# Fitting a nanobody to a winged helix-turn-helix protein

The target is a winged helix-turn-helix domain-containing protein from an unclassified Parabacteroides: MLTHEIGSNAGDVYTLLSQKGRLSIRKIGELTYKQESVIFLSLGWLLRENKIKITEQNGELVSEISYTTSDMYY

The starting binder is a nanobody of 123 residues: QVQLVESGGGLAKPGGSLRLSCVATGTFFLFFSRGWYRQAPGKDRELVAEINLIGETNYADSVKGRFTISRDDAKNAVYLQMSDLKSEDTAVYYCNIEALVRPSGILELRDYWGQGTRVTVSS

Predicted complex (target, then binder):
């Protein structure tokens, strides 16, 4: 998969998370129709850029947008 | 969290072959990338080869056609088959793995490095 394709897929996943909030890997697959490997590559891209965090909930990996210190507002 | 054990380095003659191995142990969820870097004396560390989660590979131009990276997911390993070795290949070779790990309750990508294995190619 070409690097710009990975970046485009990562953008799709990020947009989905911004719209739906916290989602499991399974649910991301259902909503995007992407293969699991493509989803993991997308999540890796977003993790490297510090745009998401991943936690484990009820035995599942769950992704959500990560708000850094620079994203905080008062 | 993840420890890397490298093996397979040593002395080779020009035109010879070596196979480097790197095995990961510890606690992790998955590897996003696995690769080999090298550093010759007085030079910066450089990428030699890498393989990603879906099996796509990337090679330095200086080793294309001579080196092959491969992986074994059952053994959590990455290999570098080096053929047609040249004196320019003399360096310390380092295994690198980018892994998804949970050091503190949140999953993070972290880079892990082996201790290095020396490859010497001399006539």
């Amino acid at each position: 998969m070409l690097t710009h394709e990975i970046g485009s897929n990562a953008g799709d996943v990020y947009t989905l998370l911004s719209q739906k909030g916290r989602l499991s890997i399974r649910k991301i697959g259902e909503l995007t129709y992407k293969q699991e490997s493509v989803i993991f590559l997308s999540l890796g891209w977003l993790l490297r850029e510090n745009k998401i965090k991943i936690t484990e909930q009820n035995g599942e990996l769950v992704s959500e947008i990560s708000y850094t210190t620079s994203d905080m507002y008062y | 969290q993840v420890q890397l054990v490298e093996s397979g380095g040593g002395l080779a003659k020009p035109g010879g072959s070596l196979r480097l191995s790197c095995v990961a142990t510890g606690t992790f969820f998955l590897f996003f990338s696995r690769g080999w870097y090298r550093q010759a004396p007085g030079k910066d560390r450089e990428l030699v080869a890498e393989i990603n989660l879906i099996g796509e590979t990337n090679y330095a131009d200086s080793v294309k056609g001579r080196f092959t990276i491969s992986r074994d997911d059952a053994k959590n390993a990455v290999y570098l088959q080096m053929s047609d070795l040249k004196s320019e290949d003399t360096a310390v070779y380092y295994c690198n793995i980018e892994a998804l790990v949970r050091p503190s309750g949140i999953l993070e990508l972290r880079d892990y490095w082996g201790q290095g294995t020396r490859v010497t190619v001399s006539s």

The target's site includes a helical face bearing Ser37, Phe40, Leu41, Gly44, Leu47 and Arg48, strand residues Lys53 to Glu56 and Leu61, and the chain's beginning around Met1. The binder's CDR1 and CDR2 lie mainly against the helix, while CDR3 reaches both helix and strands.

All structures and binding effects here come from computation, not experiment. Numbering runs sequentially along each chain, without an antibody scheme. Mutations are always in the binder, and each mutant is built on and compared with the baseline, the best design so far.

## Mutant 1

What is the likely effect of Glu56Lys + Leu109Val? Likely a loss in binding, so the starting design stays. Binder Glu56 in CDR2 hydrogen-bonds to the backbone of target Met1, and Leu109 in CDR3 rests on target Gly44, Leu47 and Arg48. The mutant has no dependable binding mode, and either the charge reversal or the shorter side chain could be responsible.

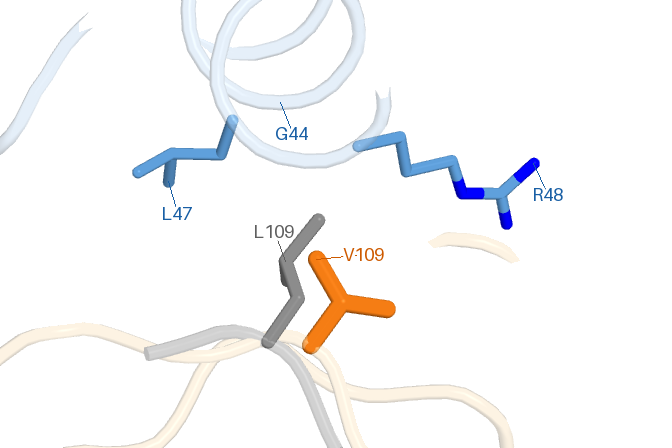
Leu109Val beside target Gly44, Leu47 and Arg48, with the old side chain gray, the new one orange and target residues blue. Throughout, dashed lines are the polar contacts of just the one model drawn; the text goes by what most predictions agree on, which may be fewer bonds.

## Mutant 2

Would Phe32Leu + Leu107Tyr bind better or worse than the baseline? Far better, by prediction, and both mutations carry forward. In CDR1, Leu32 keeps target Phe40 but lets go of Gly44, and binder Phe29 now reaches Phe40 too. In CDR3, Tyr107 preserves the backbone hydrogen bond to target Ile54 and the packing on Ile54, Thr55 and Leu61, adding a hydrogen bond to target Glu56. This pair alone cannot divide the credit.

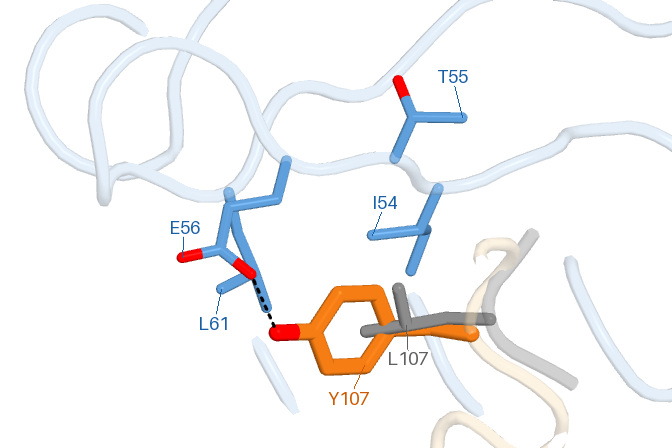
Leu107Tyr with target Ile54, Thr55, Glu56 and Leu61.

## Mutant 3

Does Ile106Glu enhance binding? Yes, in the model it does, and it joins the baseline. This CDR3 isoleucine only grazes target Ile54 and Thr55, whereas glutamate settles against Lys53 and Thr55. A negative charge plausibly suits the nearby lysine, although no salt bridge appears.

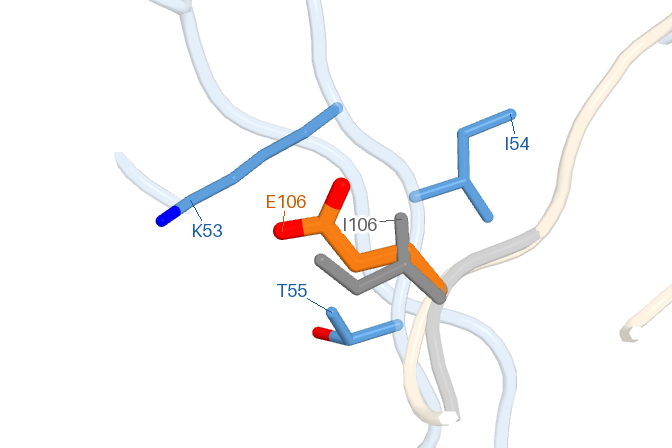
Ile106Glu with target Lys53, Ile54 and Thr55.

## Mutant 4

Does Leu32Phe + Gly105Asn compromise binding? Yes, predicted binding suffers, and neither is kept. Phe32 regains target Gly44, but binder Leu100 loses target Phe40, perhaps displaced by the larger ring. In CDR3, Asn105 merely brushes the target strand, much as glycine does.

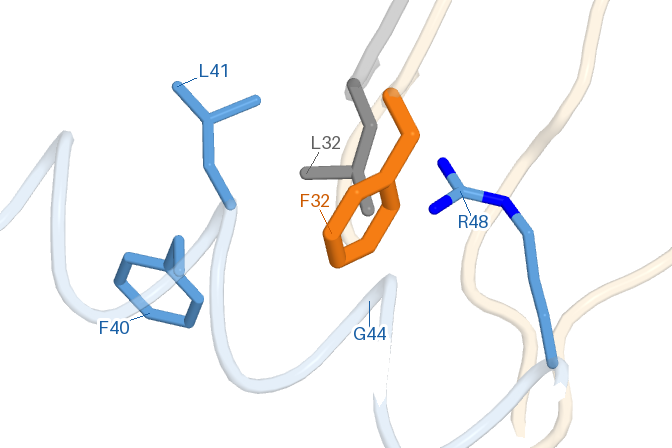
Leu32Phe with target Phe40, Leu41, Gly44 and Arg48.

## Mutant 5

Is Phe29Ile + Leu100Gln predicted to improve on the baseline? No, it is a large step backward, with no reliable placement on the target. Binder Phe29 and Leu100 both press on target Phe40, and Phe29 also covers Leu61. Removing a ring while adding a polar amide probably weakens this hydrophobic cluster.

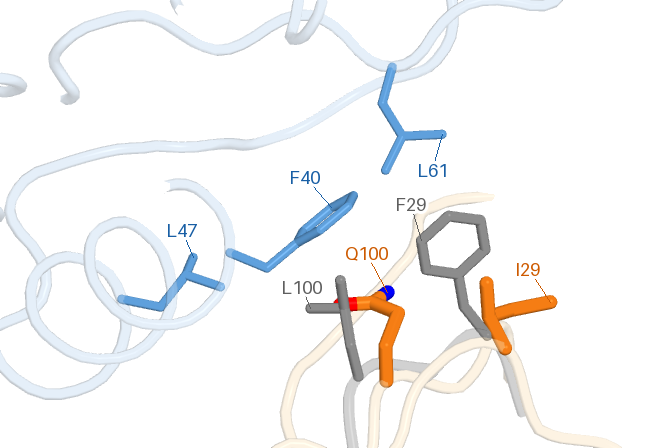
Phe29Ile + Leu100Gln overlaid on the earlier pose, with target Phe40, Leu47 and Leu61.

## Mutant 6

Does Leu53Arg + Leu109Phe bind more tightly or more loosely? Far more loosely, the prediction says, and no convincing complex forms. Binder Leu53 in CDR2 sits on target Ser37 and Leu41, and Leu109 on Gly44, Leu47 and Arg48. Charge at the first spot or bulk at the second could spoil the fit.

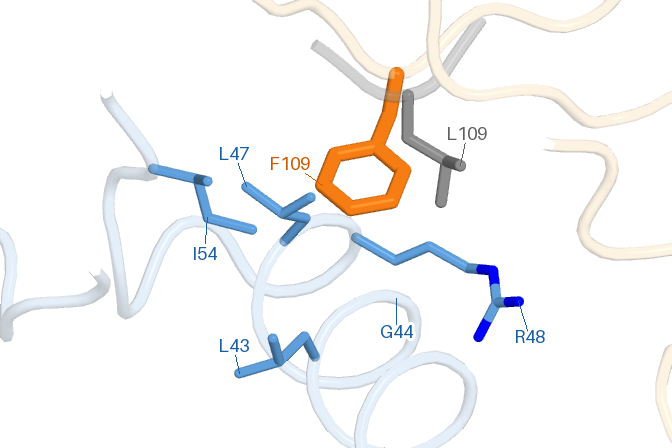
Leu109Phe overlaid on the earlier pose, with target Leu43, Gly44, Leu47, Arg48 and Ile54.

## Mutant 7

What should we expect from Leu32Pro + Glu56Asp? Likely a large loss in binding, as the mutant finds no settled orientation. Proline may distort CDR1 where Leu32 meets target Phe40. Aspartate also shortens binder Glu56, which here hydrogen-bonds to the backbone of target Met1 and Leu2, so the cause is ambiguous.

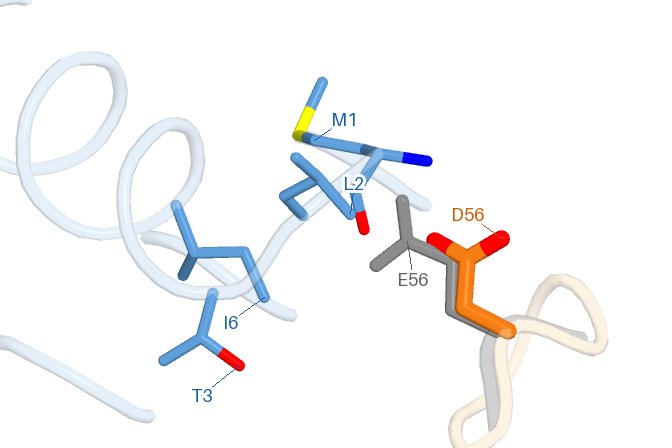
Glu56Asp overlaid on the earlier pose, with target Met1, Leu2, Thr3 and Ile6.

## Mutant 8

Would Ile54Ala bind better or worse? Better, as computed, so alanine enters the baseline. Binder Ile54 in CDR2 packs against target Met1, Ser37 and Leu41, while alanine only skims the last two. Yet neighboring binder Leu53 now reaches target Phe40, suggesting that a smaller residue lets the loop seat better.

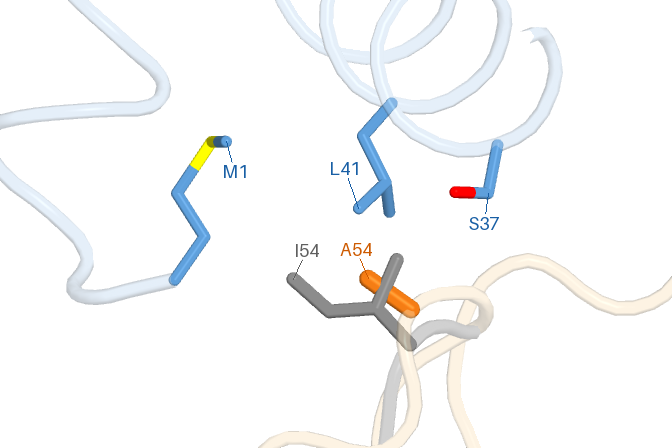
Ile54Ala with target Met1, Ser37 and Leu41.

## Mutant 9

Does Leu53Arg enhance binding on its own? No, it sharply reduces predicted binding, and leucine stays. Arginine forms a salt bridge with target Glu36 and still touches Ser37 and Leu41, but loses Phe40. The ion pair apparently cannot repay the cost of bringing charge onto a hydrophobic patch.

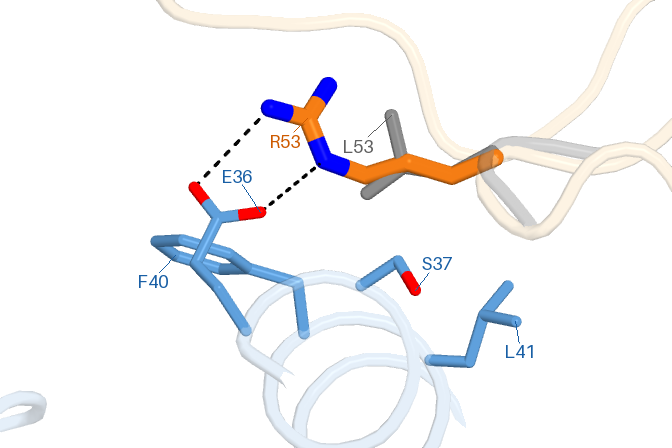
Leu53Arg with target Glu36, Ser37, Phe40 and Leu41.

## Mutant 10

Does Asn52Tyr + Tyr107Phe compromise binding? Yes, severely in the model, and both are dropped. Binder Asn52 in CDR2 touches target Leu41, and tyrosine extends this to Leu2 and Ile6. Phe107 keeps the strand contacts that Tyr107 makes in this baseline. The contacts therefore leave the loss unexplained.

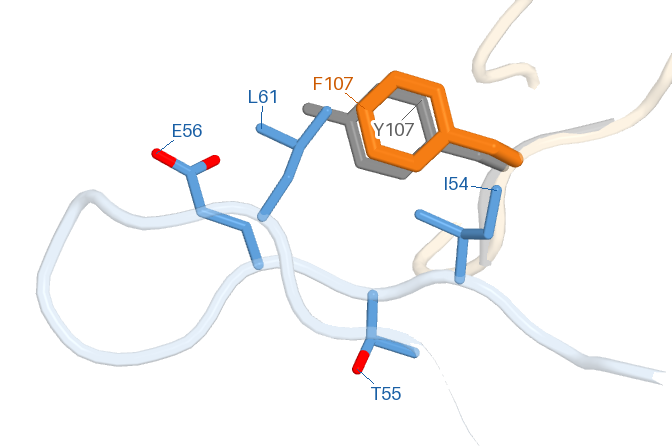
Tyr107Phe with target Ile54, Thr55, Glu56 and Leu61.

## Mutant 11

Is Leu32Pro + Tyr107Ser a predicted improvement? No, it falls far behind, without a trustworthy docked position. Serine is probably too small to cover target Ile54, Thr55 and Leu61 as tyrosine does. But Pro32, replacing a contact with target Phe40, also features in mutant 7 and might suffice to cause the loss.

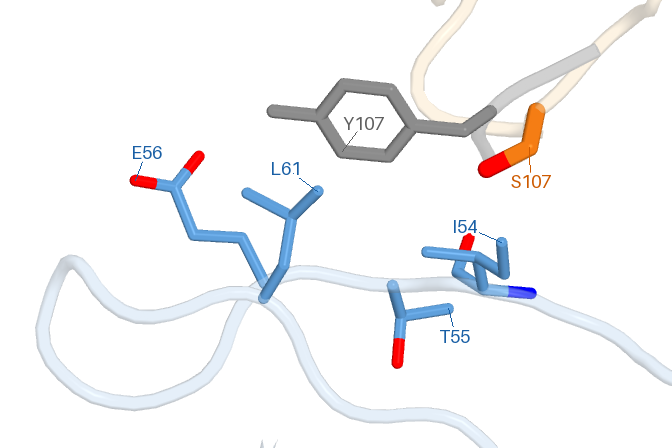
Tyr107Ser overlaid on the earlier pose, with target Ile54, Thr55, Glu56 and Leu61.

## Mutant 12

Does Glu56Gly + Leu109Val bind more tightly or more loosely? More tightly, by prediction, and both carry forward. Binder Glu56 by now lies near target Glu5, and glycine removes that likely repulsion while just brushing Met1. Val109 keeps target Gly44 and Arg48 and picks up Leu47. Binder Leu32 gains target Leu41, though binder Arg102 stops packing on target Glu56. Valine's presence here casts suspicion on the lysine in mutant 1, although the backgrounds differ.

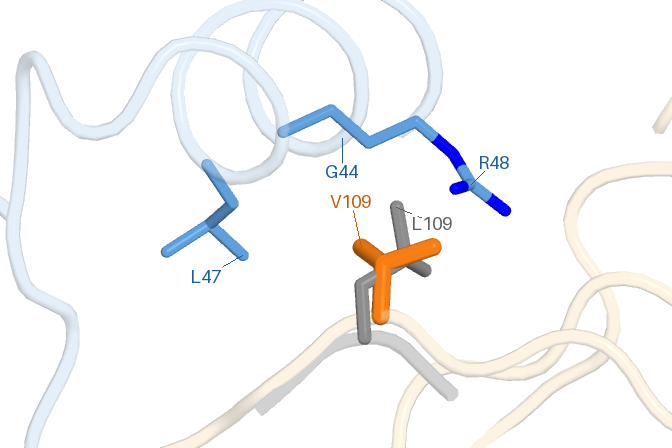
Leu109Val with target Gly44, Leu47 and Arg48.

## Mutant 13

What is the likely effect of Glu50Gln + Gly56Ile? Likely no real change, so the baseline holds. Binder position 50 gives up a faint touch on target Thr3, while Ile56 makes fuller contact with Met1. Either both matter little or their effects cancel.

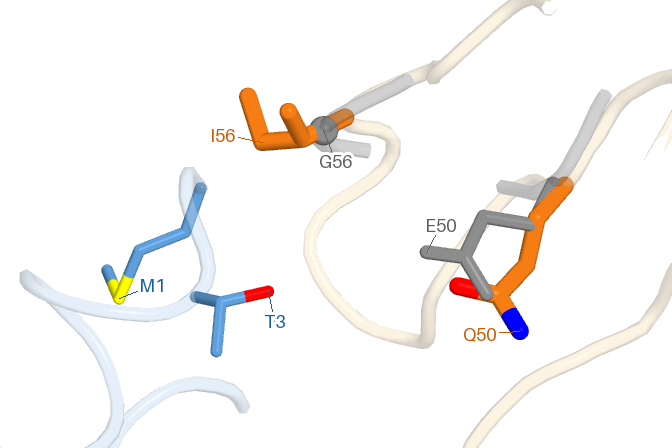
Glu50Gln + Gly56Ile with target Met1 and Thr3.

## Mutant 14

Would Leu32Phe alone bind better or worse? Far worse, the model says, and Leu32 remains. The ring keeps target Phe40 but trades Leu41 for Gly44. Binder Leu100 again loses Phe40, Glu106 leaves target Lys53, and Tyr107 loses its backbone bond to target Ile54. Extra bulk in CDR1 seems to unseat CDR3, which suggests Leu32 contributes to mutant 2's gain.

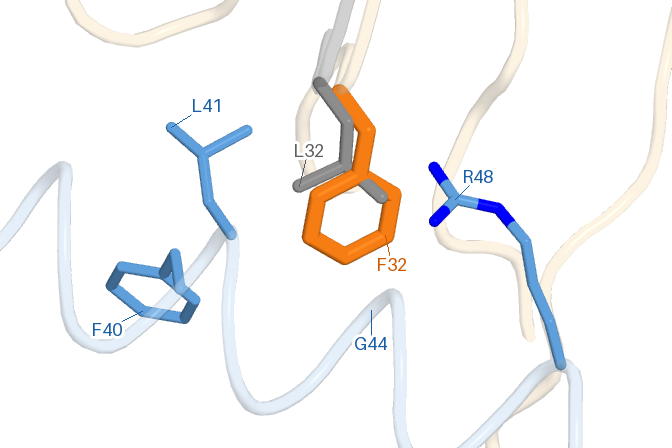
Leu32Phe with target Phe40, Leu41, Gly44 and Arg48.

## Mutant 15

Does Tyr107Lys enhance binding? No, predicted binding drops steeply, and no credible complex emerges. Leucine, tyrosine and phenylalanine at this position can all lie on target Ile54, Thr55 and Leu61. A flexible, charged lysine presumably suits that largely nonpolar surface poorly, so tyrosine stays.

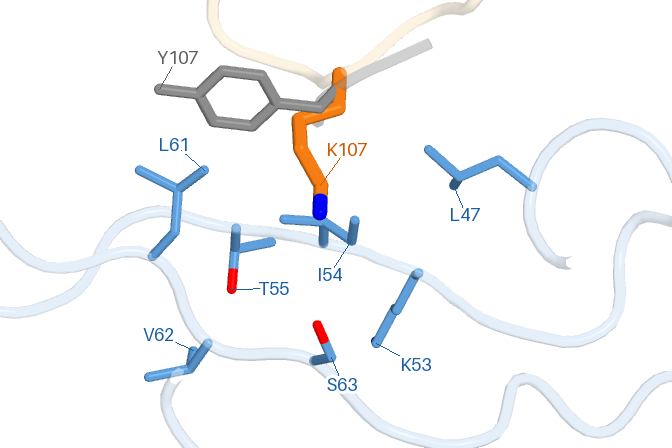
Tyr107Lys overlaid on the earlier pose, with target residues including Lys53, Ile54, Thr55 and Leu61.

## Mutant 16

Does Asp111Asn compromise binding? No, predicted binding is intact, though with no gain the baseline stands. This CDR3 aspartate forms a salt bridge with target Arg48, whereas asparagine makes no lasting contact. The bridge may be dispensable because binder Glu98 also pairs with that arginine.

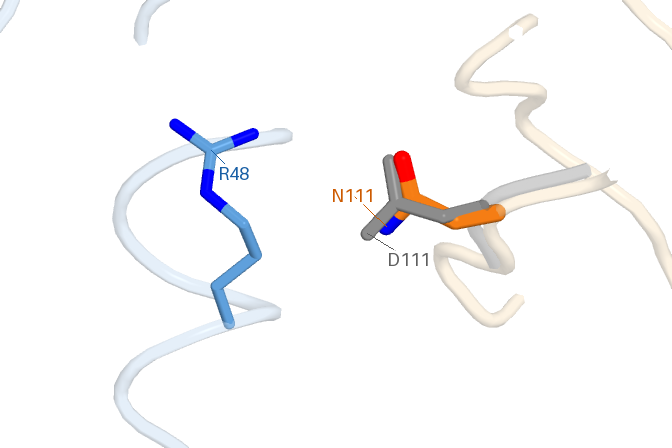
Asp111Asn with target Arg48.

## Mutant 17

Is Ala54Leu + Gly56Ile predicted to be an improvement? No, it is a step backward and is set aside. Binder Leu54 presses on target Ser37, Val38 and Leu41, where alanine is barely in contact, while Ile56 holds no steady partner. Mutant 13 tolerates Ile56, so bulk at position 54 is the likelier cause, in keeping with mutant 8.

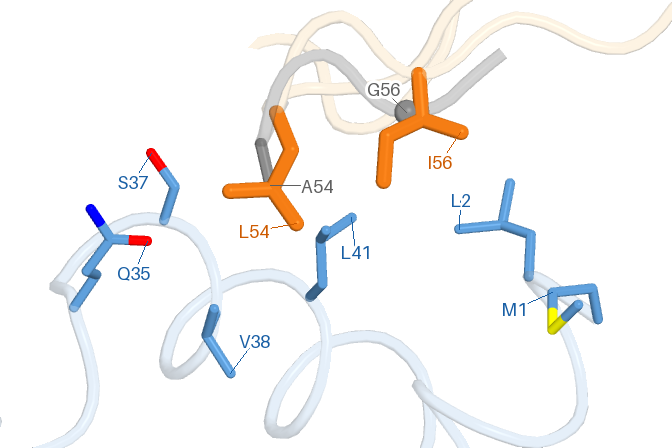
Ala54Leu + Gly56Ile with target residues including Met1, Ser37, Val38 and Leu41.

## Mutant 18

Does Gly55Val + Val109Ile bind more tightly or more loosely? Much more loosely, as modelled, with no well-defined pose. Binder Gly55, lightly touching target Met1, may allow a CDR2 backbone shape that valine resists. Isoleucine could also crowd target Gly44, Leu47 and Arg48, although leucine fits there in earlier baselines.

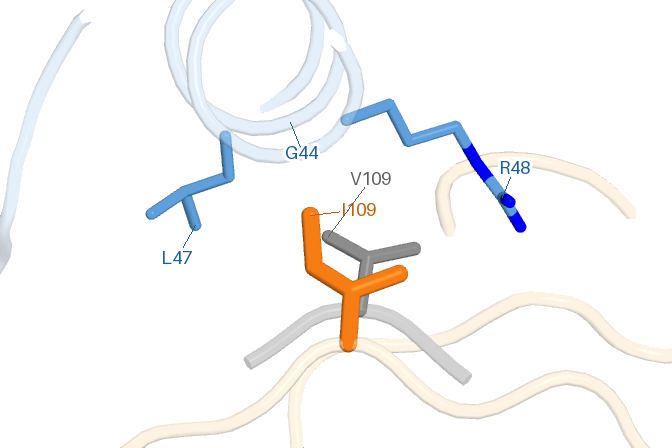
Val109Ile overlaid on the earlier pose, with target Gly44, Leu47 and Arg48.

## Mutant 19

What is the likely effect of Leu53Ile? Likely no real change, and leucine is retained. Isoleucine keeps target Ser37 and Leu41 but misses Phe40. Since arginine also loses Phe40 and fares far worse, nonpolar character seems to matter more here than that one contact.

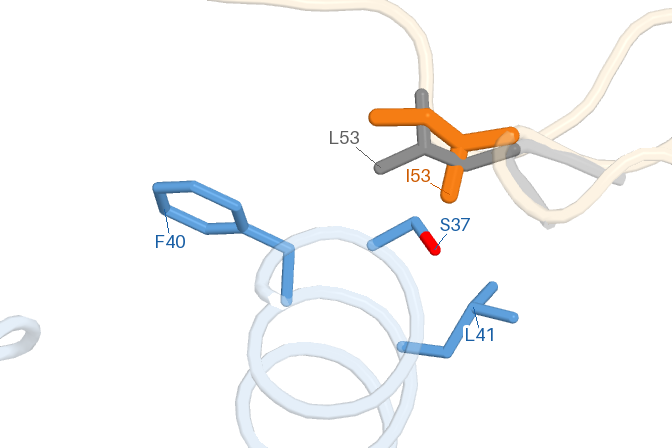
Leu53Ile with target Ser37, Phe40 and Leu41.

## What this target wants

The best design is mutant 12, carrying Phe32Leu + Ile54Ala + Glu56Gly + Ile106Glu + Leu107Tyr + Leu109Val. It is predicted to bind far better than the starting design, with a confidently modelled interface.

Its sequence is: QVQLVESGGGLAKPGGSLRLSCVATGTFFLFLSRGWYRQAPGKDRELVAEINLAGGTNYADSVKGRFTISRDDAKNAVYLQMSDLKSEDTAVYYCNIEALVRPSGEYEVRDYWGQGTRVTVSS

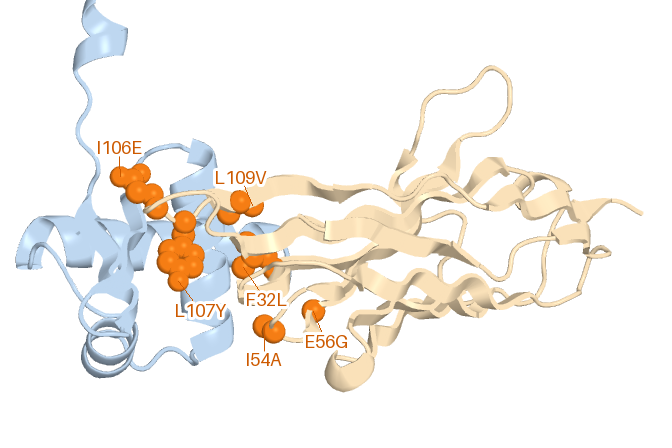
The final complex, with the target pale blue, the binder pale orange and side chains that differ from the start as orange spheres.

The predictions favor a hydrophobic cluster around target Phe40 and Leu41, built from binder Phe29, Leu30, Leu32, Leu53 and Leu100. Position 32 does better with leucine than phenylalanine, and position 53 accepts leucine or isoleucine. Nearby in CDR2, the favored design keeps Asn52, hydrogen-bonded to the backbone of target Met1, and has small residues at 54 to 56.

In CDR3, the predictions favor Tyr107 covering the target's strands and bonding to the Ile54 backbone, Glu106 beside target Lys53, and a compact Val109 over target Gly44, Leu47 and Arg48. Binder Glu98 and Arg102 form salt bridges with target Arg48 and Glu56 respectively, while binder Asp111's charge appears optional.

They disfavor arginine at binder position 53, lysine at 107, an aromatic ring at 32 and bulk at 54. Proline at 32 is also suspect, though seen only in paired mutations. On this surface, an added contact can cost more than it brings if it disturbs how neighboring residues sit.